Mutational analysis of a minibinder against a K Homology domain-containing protein

The starting design is a helical minibinder of 87 residues that rests mainly its third and fourth helices on the target, a K Homology domain-containing protein from a marine metagenome. All structures and binding outcomes described here are computed, and none has been measured.

Target sequence: MVIGKVISFSALSWEIDINSYYSAILPASDIFGRDFTSSRDNLSLKLAKGDLIAARIVNTGSREPLITISGQDLGKIDSGELVKISPSKVPRLIGKQGSMIQAIEGATNSSITIGQNGLIILNNDNNSGLERATRAIKMIEINLYEPNLEEKIQNLLDDQN

Starting design: SEFRRFLEEVFGDPEAADRFLERYSFLGPLFEELVREGDPEKLDDFREFLLILYVFGGQMPEEEQFRFIEDFFEYLGLEDLFEEYFR

Modelled complex:
């Protein structure tokens, strides 16, 4: 799963920013199906510029990745705070068997959706919890090569600053 | 090879699979281990990993790319396989 932001749309597709050199393409037929026509269907009524989506990369095509929102837990994202890290740091944020991300969620009482492309959605009604989760995630970004990173994150979460 | 056929399916493009193998053929042993284990969730995670590496790998400094691959092996619990491959 990757997180994307709608940049624009045409008669047949949305252009999605997925945090890469190339924009991704979301075909209109992915949402409207076989009955899609550009004269009857208005793409902006389903997804507008600036909207966030949870998507899956279907293939890479020649230059632009092709993505879908047809699937379980995919589609428009209506709430949450966007946090960005390098895609290369996502496996460490998740941790072995999800141990790191589960610790952050539990300690901050947050709901965290991780895009494998380094775009992350934080949901928390408590601003203190949201801030603590953001700092923990950003610590992974800054301290990737730190040998005791997990201990430092746990200490940050325990301090409840 | 089975890994190449898998890459063709994942990328949807035989040329993309060939370009990937020019750089990352050393991931073949990881593929073989995941097939042998038969865990569909780990194979799905591997599919996403391959797509992310293909799409974003060129944007990563070489050191970060190496760490990304190493951390993925650790995520799967296959640190020993990674150590064997790189010594």
């Amino acid at each position: 799963m990757v997180i994307g932001k709608v940049i624009s749309f045409s008669a047949l597709s949305w252009e999605i920013d997925i945090n890469s050199y190339y924009s991704a393409i979301l075909p209109a037929s992915d949402i409207f199906g076989r009955d899609f026509t550009s004269s009857r269907d208005n793409l902006s009524l389903k997804l507008a510029k600036g909207d966030l989506i949870a998507a899956r990369i279907v293939n890479t095509g020649s230059r632009e990745p092709l993505i879908t929102i047809s699937g379980q837990d995919l589609g428009k994202i209506d709430s949450g705070e966007l946090v960005k890290i390098s895609p290369s740091k996502v496996p460490r944020l998740i941790g072995k068997q999800g141990s790191m991300i589960q610790a952050i969620e539990g300690a901050t009482n947050s709901s965290i959706t991780i895009g494998q492309n380094g775009l992350i959605i934080l949901n928390n009604d408590n601003n203190s919890g949201l801030e603590r989760a953001t700092r923990a995630i950003k610590m992974i970004e800054i301290n990737l090569y730190e040998p005791n990173l997990e201990e430092k994150i746990q200490n940050l979460l325990d301090d409840q600053n | 090879s089975e890994f190449r056929r898998f890459l063709e399916e994942v990328f949807g493009d035989p040329e993309a699979a060939d370009r990937f193998l020019e750089r990352y053929s050393f991931l073949g042993p990881l593929f073989e281990e995941l097939v042998r284990e038969g865990d569909p969730e780990k194979l799905d995670d591997f599919r996403e990993f391959l797509l992310i590496l293909y799409v974003f790998g060129g944007q990563m400094p070489e050191e970060e790319q190496f760490r990304f691959i190493e951390d993925f092996f650790e995520y799967l619990g296959l640190e020993d396989l990674f150590e064997e491959y790189f010594r």

In binder helix 3, Phe56 sits among target Ile18, Asn19, Ser20, Pro87 and Asn117, while Glu48 and Gln59 hydrogen-bond to the target backbone. Helix 4 lays Phe68 against target Ser88 and Pro91. Binder Asp71 and Glu79 form salt bridges with target Arg92 and Lys96, respectively. Each trial mutates the baseline, the best binder so far.

Trial 1 is Met60Arg/Glu63Asn. Met60, in a binder loop, lies against target Pro87 and Ser88, and Glu63 in helix 4 grazes target Tyr145. The pair is predicted to be a large loss for binding. Arg60 retains only target Ser88, and Asn63 has no stable partner. Losing the nonpolar fit between methionine and proline may contribute.

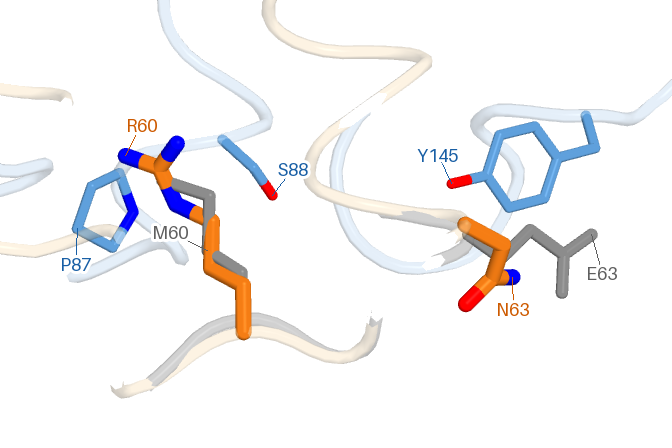
Met60Arg/Glu63Asn near target Pro87, Ser88 and Tyr145, with old side chains gray, new ones orange and target residues blue. Dashes in these pictures mark polar contacts in a single prediction; the text counts only contacts that most of the models share.

Trial 2 is Phe11His/Glu63Lys/Glu74Trp. Phe11 in helix 1 shares a backbone hydrogen bond with target Thr60, while Glu63 and Glu74 in helix 4 skim target Tyr145 and Lys96, respectively. The mutations render the binder more potent in predicted binding, and this variant becomes the baseline. His11 adds hydrogen bonds to target Thr60 and Gly61, Lys63 makes no lasting contact, and Trp74 lies across target Arg92, Gly95 and Lys96. A broad indole plausibly suits the exposed glycine and the long aliphatic stems beside it, although the three effects are not separated.

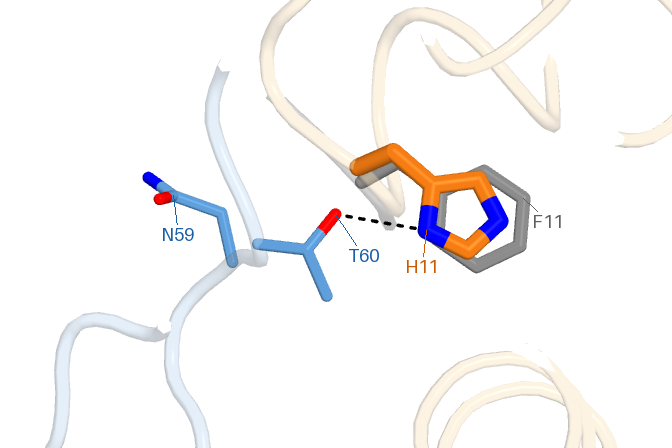
Phe11His beside target Asn59 and Thr60.

Trial 3 is Ile52Trp/Gln59Met/Glu64Asp. Ile52 in helix 3 touches target Gln116, Gln59 hydrogen-bonds to target Ser20 and Tyr21, and Glu64 in helix 4 bonds to target Ser86 and Ser88. Modelled binding deteriorates sharply. Trp52 gains contact with target Pro87 and a bond to the Gln116 backbone, but Met59 and Asp64 lose their predecessors' hydrogen bonds, and binder Glu48 releases target Met1. Aspartate, one methylene shorter than glutamate, probably cannot reach the serines.

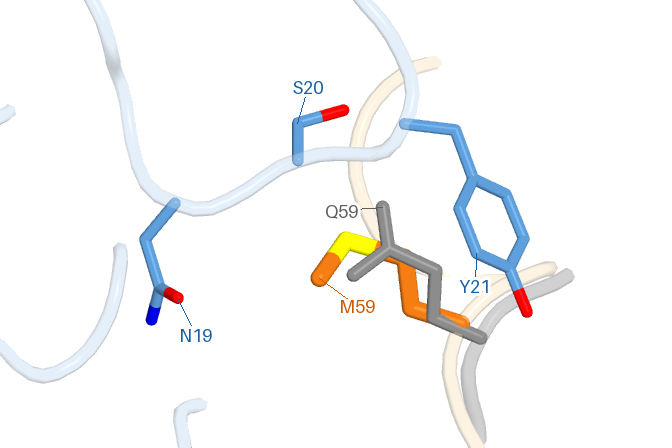
Gln59Met beside target Asn19, Ser20 and Tyr21.

Trial 4 is Arg47Leu/Leu51Tyr, both in helix 3. Arg47 has no regular partner, and Leu51 rests on target Ile57 and Asn59. The variant underperforms the baseline in the prediction. Leu47 stays unengaged, while Tyr51 spreads along target Ile57 to Thr60 and bonds to the Val58 backbone. Binder His11 loses backbone hydrogen bonds with target Thr60, suggesting that the larger ring disturbs a neighboring contact.

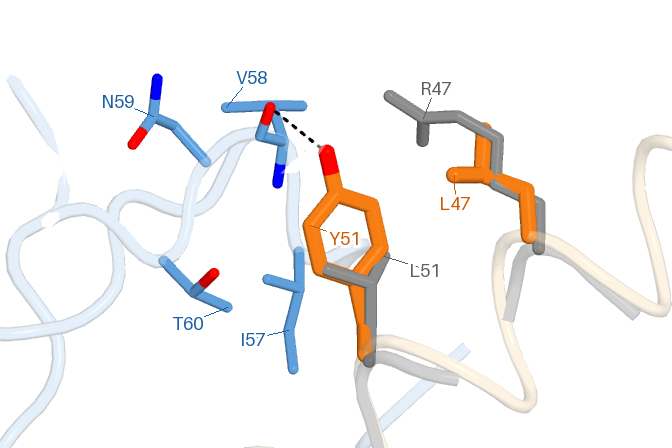
Arg47Leu/Leu51Tyr with target Ile57, Val58, Asn59 and Thr60.

Trial 5 is Glu48Ile/Phe56Arg. Glu48 bonds to the backbone of target Met1, and Phe56 nestles among target Ile18, Asn19, Ser20 and Asn117. Predicted affinity decreases greatly relative to the baseline. The variant cannot be placed reliably on the target, so its contacts are unknown. Removing a hydrogen-bond acceptor or putting a charge where an aromatic ring fits could each be responsible.

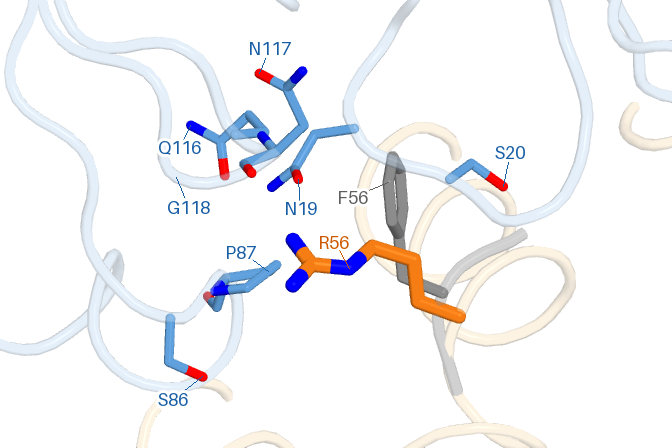
Phe56Arg, superimposed on the baseline pose, with target Asn19, Ser20, Ser86, Pro87, Gln116, Asn117 and Gly118.

Trial 6 is Arg47His/Glu64Phe/Arg67Leu. Arg47 is unengaged, Glu64 bonds to target Ser86 and Ser88, and Arg67 in helix 4 leans on target Tyr145. The computed interaction suffers badly. Phe64 lies against target Leu144 and Tyr145 instead of the serines, and neither His47 nor Leu67 holds a contact. Binder Tyr75 also leaves target Ile94 and Gly95. The new hydrophobic contact apparently does not repay these losses.

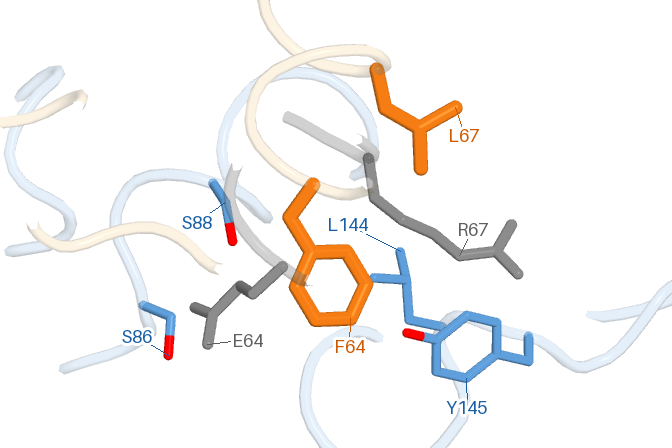
Glu64Phe/Arg67Leu with target Ser86, Ser88, Leu144 and Tyr145.

Trial 7 is Arg47Ile/Gln59Asn. Arg47 lacks a partner, whereas Gln59 bonds to target Ser20 and the Tyr21 backbone. The pair is predicted to be binding-neutral and is not kept. Ile47 remains free, the shorter Asn59 only brushes target Tyr21, and binder Leu51 loses target Asn59. The glutamine's hydrogen bonds therefore seem dispensable, perhaps because water satisfies these groups about as well.

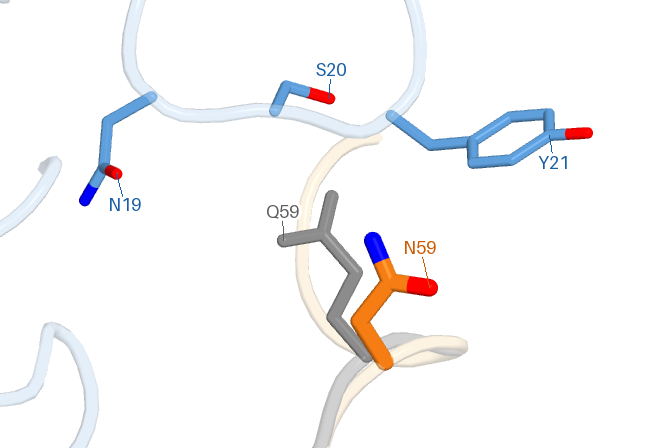
Gln59Asn beside target Asn19, Ser20 and Tyr21.

Trial 8 is Gln59His/Arg67Phe/Phe68Met. Gln59 engages target Ser20 and Tyr21, Arg67 meets target Tyr145, and Phe68 covers target Ser88 and Pro91. The mutations leave predicted binding about as potent as before, and the baseline stands. His59 touches target Tyr21, Phe67 keeps target Tyr145, and Met68 settles on target Pro87 and Ser88. Flexible, nonpolar methionine appears able to stand in for the ring in this combination.

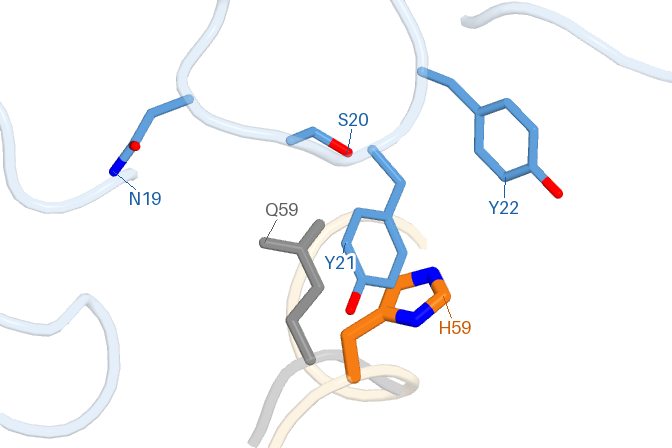
Gln59His with target Asn19, Ser20, Tyr21 and Tyr22.

Trial 9 is His11Phe/Pro14Glu. His11 hydrogen-bonds to target Thr60 and Gly61, and Pro14 in helix 2 has no persistent target contact. Modelled binding improves, and this variant becomes the baseline. The restored Phe11 keeps only the backbone bond to target Thr60, and Glu14 finds no partner, so the contacts do not explain the gain. An effect on the binder's own fold or overall charge is possible.

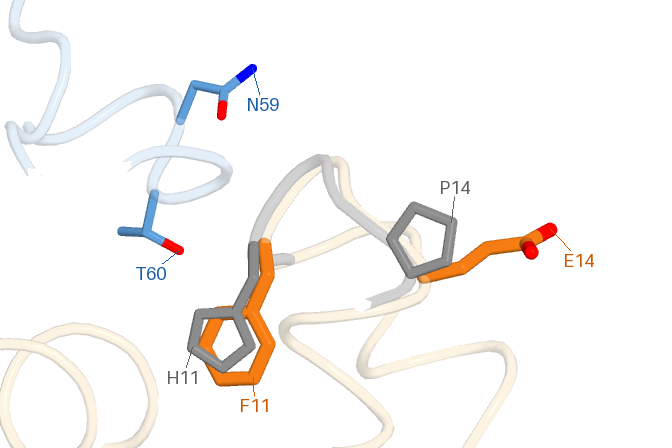
His11Phe/Pro14Glu with target Asn59 and Thr60.

Trial 10 is Gln59Thr/Phe72Trp/Glu79Trp. Gln59 now bonds to the backbones of target Asn19 and Tyr21, Phe72 in helix 4 grazes target Pro91, and Glu79 in helix 5 pairs with target Lys96. The variant is predicted to underperform the baseline. Thr59 touches target Tyr21, Trp72 makes only glancing contacts, and Trp79 is unengaged. Binder Trp74 also slips off target Arg92 and Gly95. This slippage and the lost salt bridge are plausible causes.

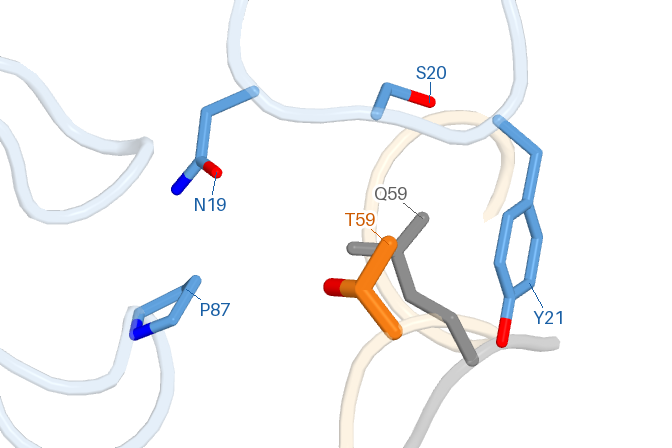
Gln59Thr with target Asn19, Ser20, Tyr21 and Pro87.

Trial 11 is Phe11Tyr/Glu64Arg/Phe68Leu. Phe11 bonds through its backbone to target Thr60, Glu64 holds target Ser86 and Ser88, and Phe68 covers target Ser88 and Pro91. Expected affinity decreases steeply. Leu68 preserves the ring's partners, but Tyr11 loses the backbone bond and Arg64 touches target Ser88 without bonding. Arginine's side chain cannot accept hydrogen bonds as a carboxylate does, which may account for part of the drop.

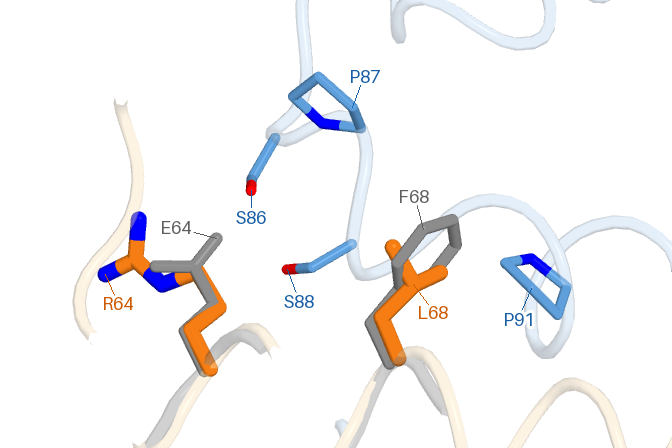
Glu64Arg/Phe68Leu with target Ser86, Pro87, Ser88 and Pro91.

Trial 12 is Asp13His/Tyr54Phe/Glu79Arg. Asp13, in a loop, touches target Gly61, Tyr54 in helix 3 rests on target Thr60, and Glu79 pairs with target Lys96. The predicted interaction suffers severely. His13 and Phe54 keep the same partners, but Arg79 has none, and binder Asp71 loses its salt bridge to target Arg92. Charge reversal next to this basic target helix is a likely contributor.

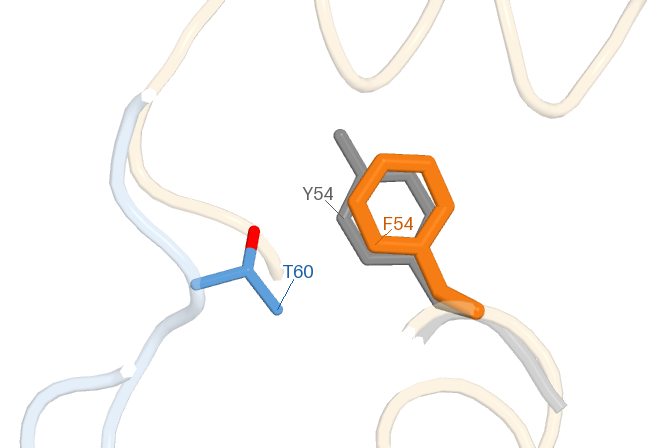
Tyr54Phe beside target Thr60.

Trial 13 is Tyr54Ser/Phe72Trp. Tyr54 lies on target Thr60, and Phe72 just reaches target Pro91. The pair is a loss for computed binding. Ser54 hydrogen-bonds to target Thr60 and Trp72 presses on target Pro91 and Gln116, yet binder Phe56 loses target Pro87 and binder Tyr75 loses target Gly95. Removing bulk from one helix while adding it to the other may shift how the binder sits.

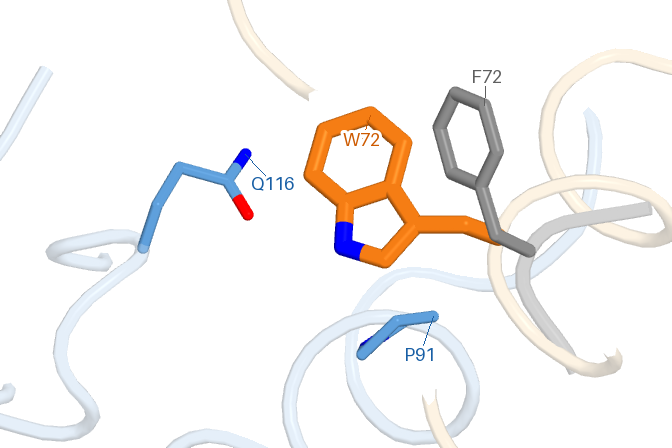
Phe72Trp with target Pro91 and Gln116.

Trial 14 is Glu48Lys/Phe68Asp. Glu48 bonds to target Met1 and touches target Gln116, while Phe68 covers target Ser88 and Pro91. The mutations render the binder far less potent in predicted binding. No dependable bound structure emerges. Lysine may be repelled near the target's amino terminus, and aspartate would bring a charge against a nonpolar proline, but either explanation is conjecture.

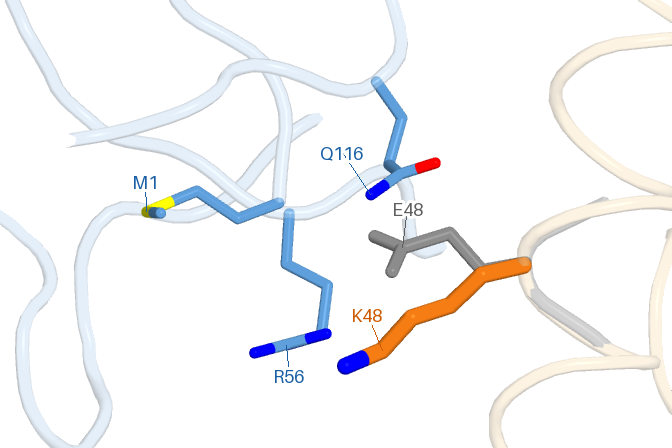
Glu48Lys, superimposed on the baseline pose, with target Met1, Arg56 and Gln116.

Trial 15 is Gly12Thr/Glu48Phe. Gly12, in a loop, skims target Asn59, and Glu48 engages target Met1 and Gln116. Modelled binding deteriorates greatly. Thr12 gains a hydrogen bond to target Asn59, while Phe48 scarcely reaches target Met1. The missing carboxylate probably matters, although replacing a loop glycine could also strain the binder.

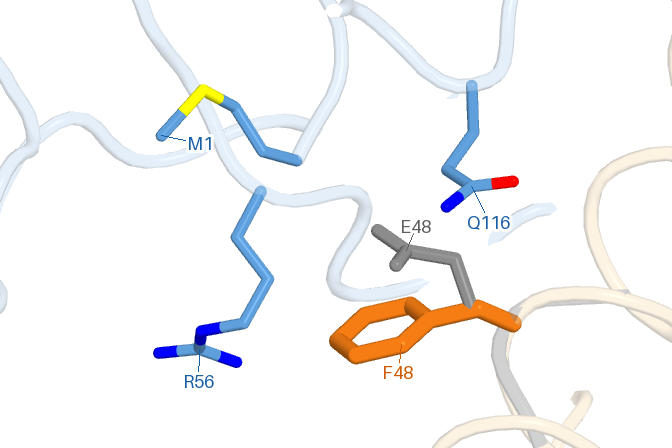
Glu48Phe with target Met1, Arg56 and Gln116.

Trial 16 is Phe56Ser/Gln59Val/Phe68Gln. Phe56 fills the site formed by target Ile18 to Ser20, Pro87 and Asn117, Gln59 bonds to target Asn19 and Tyr21, and Phe68 covers target Ser88 and Pro91. The variant falls far below the baseline in the prediction. Ser56 holds no contact, Val59 touches target Tyr21, and Gln68 keeps only target Ser88. Binder Ile52 and Val55 gain contacts nearby, but these seemingly cannot replace the two aromatic rings.

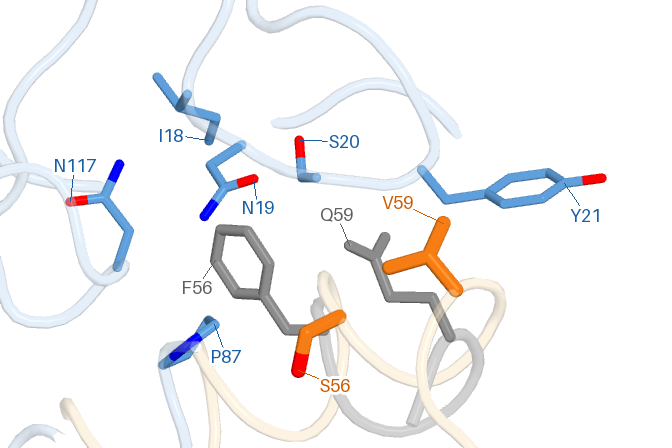
Phe56Ser/Gln59Val with target Ile18, Asn19, Ser20, Tyr21, Pro87 and Asn117.

Trial 17 is Leu51Phe/Trp74Arg. Leu51 touches target Ile57, and Trp74 spans target Arg92, Gly95 and Lys96. Predicted affinity decreases sharply. Phe51 extends along target Ile57 to Thr60, Arg74 merely brushes target Lys96, and binder Phe56, Gln59 and Glu64 each lose a contact. Arginine probably suits the basic patch poorly, and a ring at binder position 51 may again unsettle the interface.

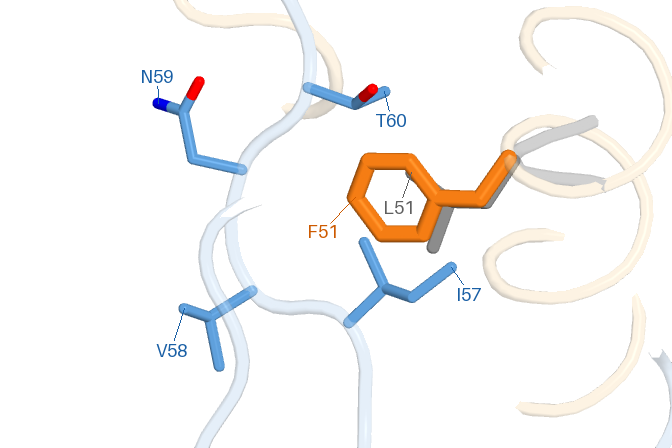
Leu51Phe with target Ile57, Val58, Asn59 and Thr60.

The best design is that of trial 9, which differs from the start by Pro14Glu/Glu63Lys/Glu74Trp. It is predicted to bind far better than the starting design, and its interface is modelled with confidence.

Final design: SEFRRFLEEVFGDEEAADRFLERYSFLGPLFEELVREGDPEKLDDFREFLLILYVFGGQMPEKEQFRFIEDFFWYLGLEDLFEEYFR

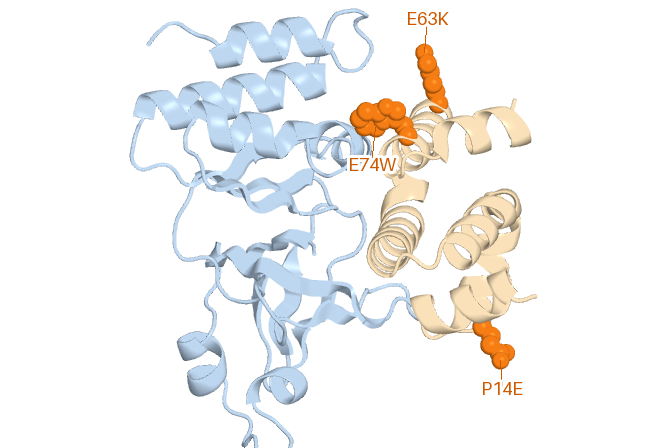
The final complex, with the target pale blue, the binder pale orange and the side chains that differ from the start as orange spheres.

Because every trial combines mutations, the preferences at single positions are inferences. The predictions favor a nonpolar center, with binder Phe56 in the site around target Ile18 and Pro87, Met60 beside target Ser88, and phenylalanine or possibly methionine at binder position 68. Around it they favor glutamates that accept hydrogen bonds, Glu48 from the backbone of target Met1 and Glu64 from target Ser86 and Ser88. Every variant that replaces either glutamate fares far worse. Against target Arg92 and Lys96 they favor the acidic binder residues Asp71 and Glu79 together with Trp74, the only retained mutation in steady contact with the target.

Binder positions 47, 59 and 67 tolerate some substitutions, and the extra hydrogen bonds of His11 are not required. The predictions argue against aromatic rings in place of binder Leu51, tryptophan at 72, small polar or charged residues at 56 and 68, and positive charge at 48, 64, 74 or 79. Above all, they disfavor gaining new contacts at the expense of the aromatic center or the acidic groups around it.